The target was a protein containing the bacterial trigger factor ribosome-binding domain.

Target sequence: MTHGATATKEILMAMTLKLNVTFPLSIVVSSETIKDFQEAREEARKILADEKAKGRLKGETKYRVELLAGDKTDEQCFEQIYRQGIRECIKKDLAKEIAGSESRVRVGDVKVAFEAREVPEVELSERWTKTV

Starting antibody Fv, numbered sequentially along each chain: VH: QVQLTESGPGLVAPSQSLSITCTVSGFSLTSDAVHWVRQPPGKGLEWLVVILSDGSTYYNSALKSRLSISKDNSKSQVFLKMNSLQTDDTAMYYCARLLAKEYWGQGTTLTVSS VL: DIELTQSPATLSVTPGDSVSLSCRASQSVGGFLHWYQQKSHESPRLLIKYGALLMSGIPSRFSGSGSGTDFTLSINSVETEDFGMYFCQQSHSGPRTFGGGTKLEIK

Folding the sequences together gives this model.
């Protein structure tokens, strides 16, 4: 039975479903990516040591150079980079895939929590994080 | 000082096979990956293949059936082989170290012509 | 394979103009997008790594922004030495891929 077939003056209210989605992720960063990143951090530090180059930095490039040249660990820098990428992927791509013509999806603040690492190394699929 | 130098045959007839050598200095092939990239005249760049420090290889999927890569760590040499050459394989061929301190060879031209 | 679409194909400018070059990926590459400059008869030169990280020795008039699928290379006040080809390249997924390029030329 379609809603219109009964012709009742029923108040069909829009329904908002509020939910929180939590799921675990594991990201394996290749040794080649780590090495590349460490070299990139050296380059960022050279830029900050040059007052002329430092003074010309703008926008996102300024932020990225300051992050990489700063005192955070490699792990902390990767956490910030992956946090940004995951948040953008969820807001842009996942919301788009969930939304249909009959619904709208609004993604609030995406929280990404990193677990404290216990060594030893964990081997995982390279497809998620790595290209050489 | 890091240096990569390509050497190859220059001119090859269609249907034959190519072998190009990349000789590296200033870093060890047991430490760093080496990539191959080609560029047809007047066109863009096409990534071909990488060989990692541990010997693992990853190929451009469109060319995988015709490509192979190997290395000799003790000679600091990387070898690119390509079978069944066609005229559209004519390009500048580069080997490169693609880390943040990036180094490219100067390239070697391959012309596939009868 | 991840396709990178660069626009515009050609950008004609006068030295001193500020410009932006676009690179759009067919799927998310996260932050693993890099920018290269190539002048005639030269090997490519890395300008920007990880979307926004300026490489040592590259003039700070170059900057990058973006993540996911949409990336921008900006040149503040183009100089005559900046004319040439610009390529984006992704290293998120194998195989690595390059965009088709943007030619920056004098007006």
């Amino acid at each position: 039975m379609t809603h219109g077939a009964t012709a009742t003056k029923e108040i069909l209210m829009a329904m908002t479903l509020k939910l929180n989605v939590t799921f675990p992720l594991s990201i394996v960063v290749s040794s080649e990516t780590i090495k590349d990143f460490q070299e990139a951090r050296e380059e960022a530090r050279k830029i900050l040591a040059d007052e002329k180059a430092k003074g010309r930095l703008k926008g996102e490039t300024k932020y990225r150079v300051e992050l990489l040249a700063g005192d955070k660990t490699d792990e902390q820098c990767f956490e910030q980079i992956y946090r940004q990428g995951i948040r953008e992927c969820i807001k842009k791509d996942l919301a788009k895939e969930i939304a249909g013509s009959e619904s709208r999806v609004r993604v609030g603040d995406v929280k990404v929590a990193f677990e404290a690492r216990e060594v030893p190394e964990v081997e995982l699929s390279e497809r998620w994080t790595k290209t050489v | 000082q890091v240096q990569l130098t390509e050497s190859g045959p220059g001119l090859v007839a269609p249907s034959q096979s190519l072998s190009i050598t990349c000789t590296v200095s200033g870093f060890s092939l047991t430490s760093d990956a080496v990539h191959w990239v080609r560029q047809p005249p007047g066109k863009g760049l096409e990534w071909l293949v990488v060989i990692l420090s541990d010997g693992s290889t990853y190929y451009n999927s469109a060319l995988k059936s015709r490509l192979s890569i190997s290395k000799d760590n003790s000679k600091s040499q990387v070898f690119l082989k390509m079978n069944s050459l066609q005229t559209d394989d004519t390009a500048m061929y580069y080997c490169a170290r693609l880390l943040a301190k990036e180094y490219w060879g100067q390239g070697t031209t391959l012309t596939v012509s009868s | 394979d991840i396709e990178l679409t660069q626009s515009p194909a050609t950008l004609s400018v006068t030295p001193g103009d500020s410009v932006s070059l676009s690179c759009r990926a067919s799927q998310s590459v996260g932050g693993f997008l890099h920018w290269y400059q190539q002048k005639s008869h030269e090997s490519p030169r890395l300008l920007i790594k990880y979307g926004a990280l300026l490489m040592s020795g590259i003039p700070s008039r170059f900057s990058g922004s973006g993540s996911g699928t949409d990336f921008t290379l900006s040149i503040n006040s183009v100089e005559t030495e900046d004319f040439g080809m610009y390529f984006c390249q992704q290293s998120h997924s194998g195989p690595r891929t390059f965009g088709g390029g943007t030619k920056l030329e004098i007006k």

All structures and effects described here came from computational prediction, and none was measured.

## Round 1: heavy 33 and 100

The heavy chain took two swaps, A to D at position 33 and A to S at position 100. A33 grazed target E32, while A100 lay against target E39 and A40 and hydrogen-bonded to D36 through the backbone. Predicted binding was reduced, and no reliable complex emerged. Repulsion between aspartate and target E32 was plausible, though neither swap was tested alone.

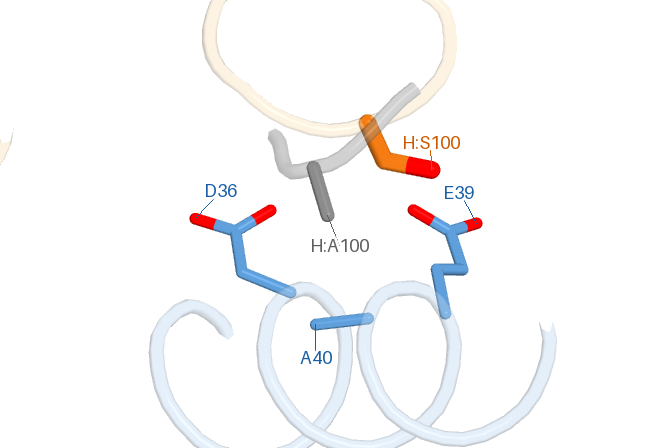
Heavy A100S beside target D36, E39 and A40, with the old side chain gray, the new one orange and target residues blue. Throughout, dashed lines are the polar contacts of just the one model drawn; the text follows the consensus of the predictions, so the two can differ.

## Round 2: heavy 97

R to N at heavy position 97 removed a salt bridge to target E39. The calculation disfavored it, leaving the binding mode uncertain. Short, neutral asparagine probably could not replace arginine's reach and charge.

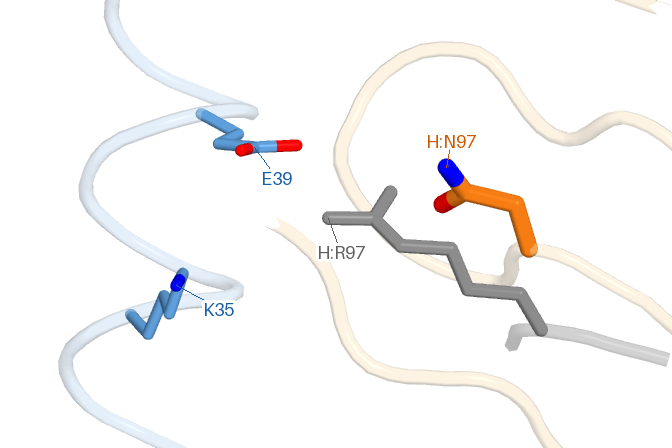
Heavy R97N with target K35 and E39.

## Round 3: heavy 99

L to Q at heavy position 99 replaced a leucine resting on target K35, D36 and E39. Predicted affinity was lower, with no dependable placement. Charged residues also have nonpolar stems, which leucine may have covered better than a polar amide could.

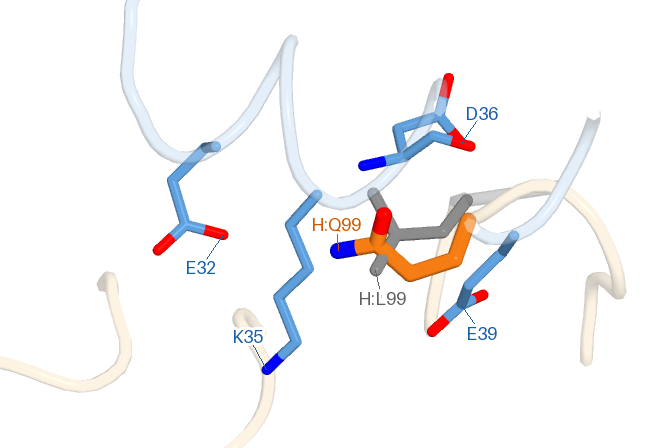
Heavy L99Q near target E32, K35, D36 and E39.

## Round 4: light 30

G to F at light position 30, in CDR-L1, altered a residue with no consistent target contact. Predicted binding was greatly improved, and this design became the incumbent. The ring settled against target Y82 and G85, apparently burying unused surface and outweighing a lost hydrogen bond between light S56 and target E43.

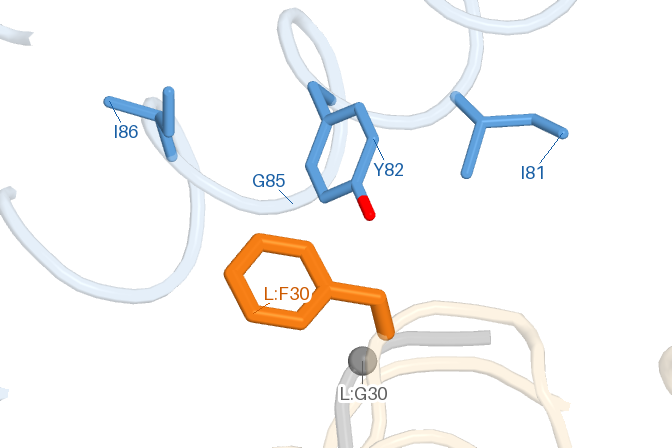
Light G30F with target I81, Y82, G85 and I86.

## Round 5: heavy 31

S to F at heavy position 31 changed a residue with a backbone hydrogen bond to target K35. Predicted binding was essentially unchanged, so serine stayed. The bond persisted and the ring found no partner, suggesting that the side chain mattered little.

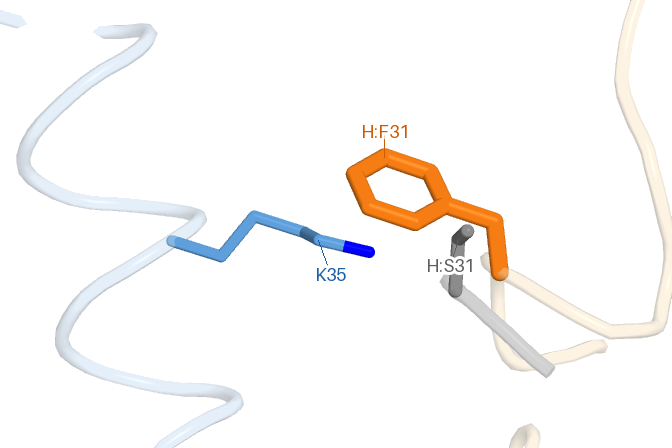
Heavy S31F beside target K35.

## Round 6: heavy 33 and 101

The heavy swaps were A to K at position 33, on the fringe of target E32, and K to Y at position 101. K101 had a salt bridge to target E42, plus contact and a backbone hydrogen bond with E39. The variant was expected to be a much weaker binder and could not be placed reliably. Lost charge pairing or crowding at position 33 could have been responsible.

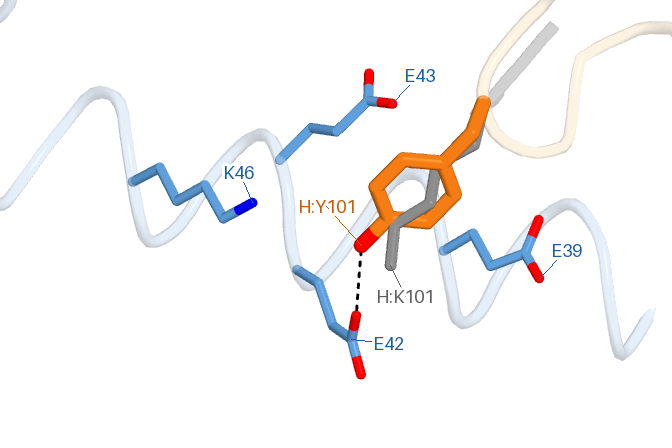
Heavy K101Y with target E39, E42, E43 and K46.

## Round 7: light 28 and 32

In the light chain, S to D at position 28 accompanied F to N at position 32. S28 brushed target C89, and F32 sat against target F78 and Y82. Predicted affinity was far lower, with no trustworthy complex. Losing the aromatic contact seemed the likelier cause, although the aspartate may have contributed.

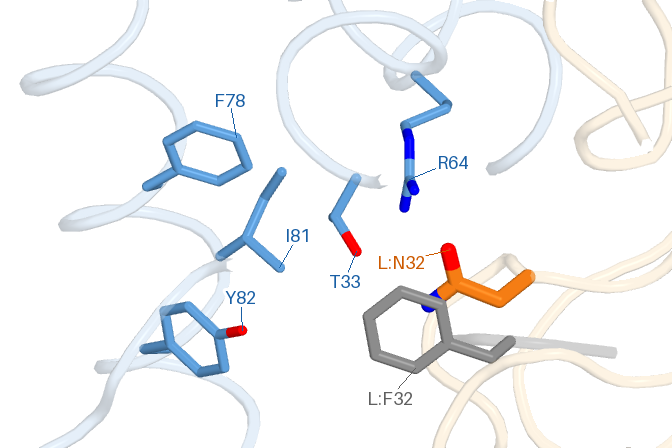
Light F32N near target T33, R64, F78, I81 and Y82.

## Round 8: heavy 99 and light 31

L to M at heavy position 99 came with G to F at light position 31. The leucine covered target K35, D36 and E39, while the glycine hardly reached target I81. Predicted binding was stronger, and both swaps entered the incumbent.

Methionine kept leucine's partners, and the new ring met target F37, R64 and I81. Light G66 gained a backbone hydrogen bond to target R64, while light Y50 and S67 lost bonds to target D36 and E88. Added nonpolar burial may have explained the gain, but neither swap could be credited alone.

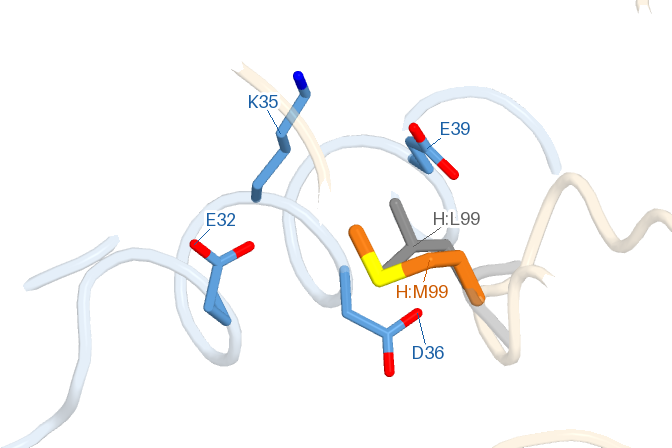
Heavy L99M with target E32, K35, D36 and E39.

## Round 9: heavy 98 and light 49

This round combined L to T at heavy position 98 with K to L at light framework position 49. L98 skimmed target D36, with which K49 formed a salt bridge. Predicted affinity was about the same, and the incumbent stood.

T98 remained peripheral, and L49 met target A40. Heavy R97 lost both its bridge to target E39 and its unfavorable proximity to K35. Gains and losses perhaps cancelled, and neither bridge looked indispensable.

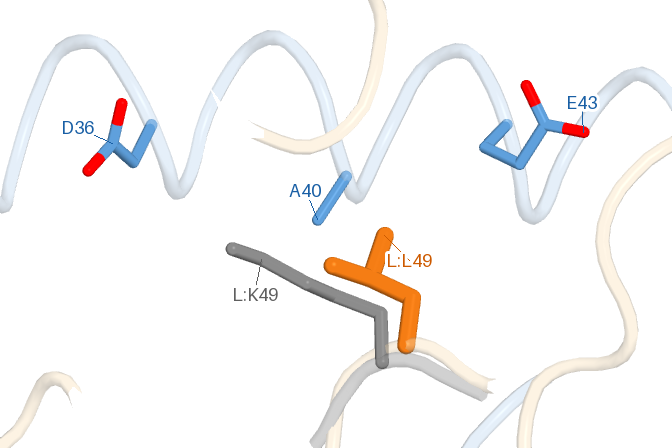
Light K49L near target D36, A40 and E43.

## Round 10: heavy 53 and light 50

S to D at heavy position 53 was paired with Y to L at light position 50. S53 hydrogen-bonded to target E32. Y50 contacted target F37 and A40, with backbone-mediated hydrogen bonds to F37 and R64. Predicted binding was roughly unchanged, and neither swap was kept.

D53 bridged to target R127 but sat near the like-charged E32, possibly an even trade. L50 kept the R64 bond and lay against target F37 and L68.

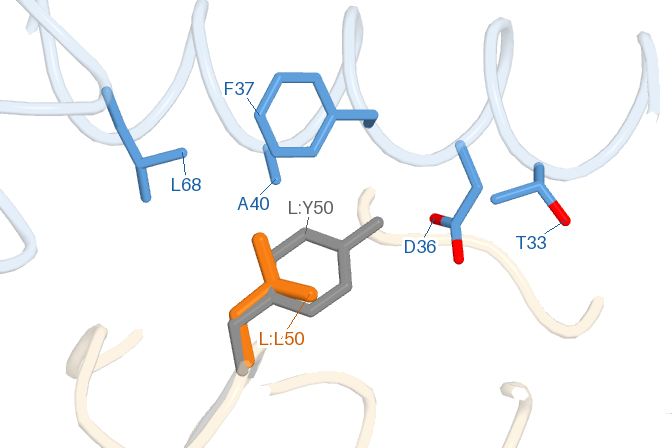
Light Y50L with target T33, D36, F37, A40 and L68.

## Round 11: light 31 and 32

The light chain received F to V at position 31 and F to R at position 32. F31 touched target F37, R64 and I81, and F32 touched target F78, I81 and Y82. The pair was disfavored by the calculation.

Valine retained only I81, while arginine hydrogen-bonded to target T33 and Y82. Those bonds apparently did not repay the lost hydrophobic contact.

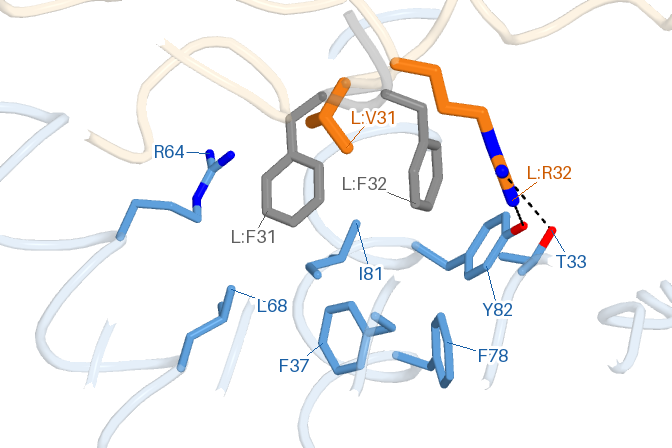
Light F31V and F32R among target T33, F37, R64, L68, F78, I81 and Y82.

## Round 12: light 31 and 53

F to V at light position 31 returned, now with L to I at light position 53. F31 lay against target F37, R64 and I81, and L53 against target A40, A44 and L68. Predicted affinity was higher, making this the incumbent.

V31 held R64 and I81, and I53 nestled among target E43, A44, R64, V65 and L68. Light Y50 regained its hydrogen bond to target D36. The branched side chains may have fitted better together. Valine's presence here also cast suspicion on the arginine in round 11.

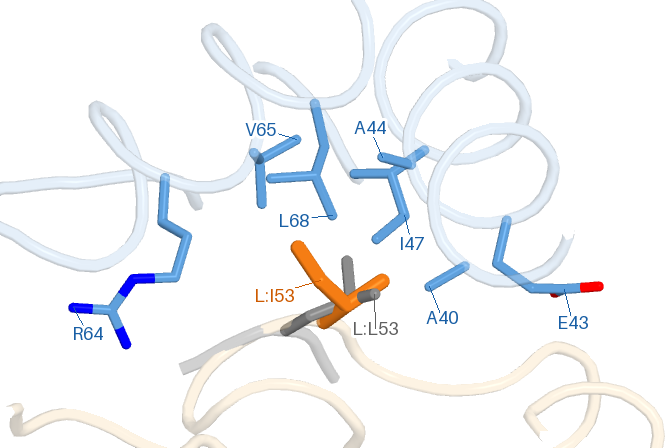
Light L53I with target A40, E43, A44, I47, R64, V65 and L68.

## Round 13: light 94

G to L at light position 94, in CDR-L3, changed a residue without a persistent target partner. Predicted binding was effectively unchanged, so glycine remained. Leucine found no lasting contact either, and presumably buried little.

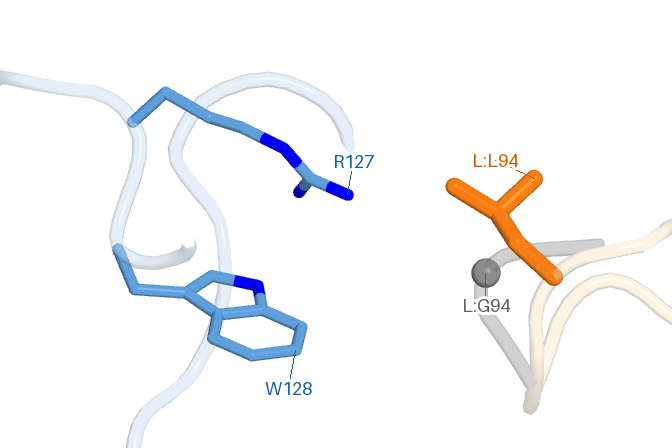
Light G94L with target R127 and W128.

## Round 14: heavy 100

A to R at heavy position 100 replaced the alanine lying against target E39 and A40 and backbone-bonded to D36. Predicted binding was weaker, and the incumbent was retained.

Arginine kept the backbone bond and touched target K35 and E39 without forming a salt bridge. Heavy D32 lost its bridge to target K35, and heavy H35 its hydrogen bond to target E32, suggesting that the bulk disturbed its neighbors.

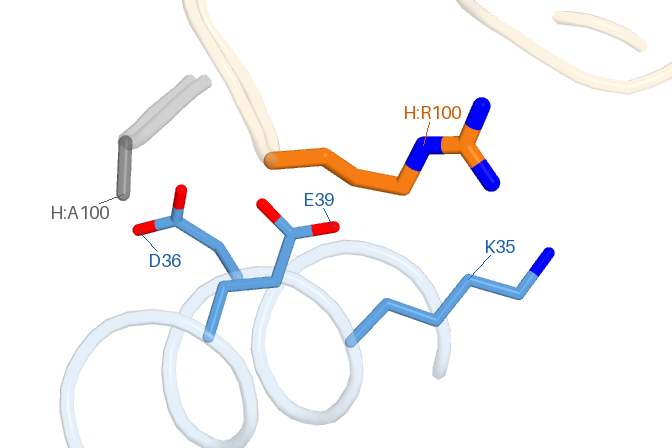
Heavy A100R with target K35, D36 and E39, the old binder overlaid on the new pose.

## The final design

The best design came from round 12 and carried heavy M99 with light F30, V31 and I53. It had a confidently modelled interface and was expected to be a much stronger binder than the start.

Final sequence: VH: QVQLTESGPGLVAPSQSLSITCTVSGFSLTSDAVHWVRQPPGKGLEWLVVILSDGSTYYNSALKSRLSISKDNSKSQVFLKMNSLQTDDTAMYYCARLMAKEYWGQGTTLTVSS VL: DIELTQSPATLSVTPGDSVSLSCRASQSVFVFLHWYQQKSHESPRLLIKYGAILMSGIPSRFSGSGSGTDFTLSINSVETEDFGMYFCQQSHSGPRTFGGGTKLEIK

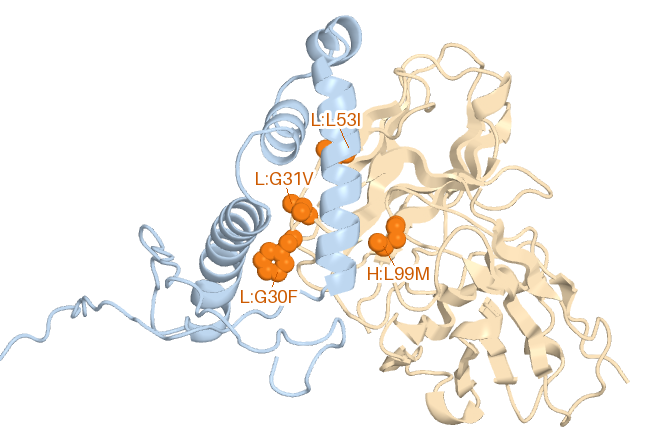
The final complex, with the target pale blue, the binder pale orange and side chains differing from the start as orange spheres.

The predictions favored hydrophobic light-chain contacts with the target's helices. The clearest was an aromatic ring at light 30 against target Y82, G85 and I86. Evidence from paired swaps also supported phenylalanine at light 32 against target F78 and Y82, a nonpolar residue at light 31 near target I81, and isoleucine at light 53 beside target V65 and L68.

On the heavy chain, they favored leucine or methionine at 99 and alanine at 100, with R97 and K101 facing target E39. Polar replacements at heavy 99 or light 32, asparagine at heavy 97, arginine at heavy 100 and charges at heavy 33 all appeared in disfavored designs, though those at light 32 and heavy 33 were never isolated. Extra bulk that reached no target surface, as at heavy 31 and light 94, brought no predicted benefit.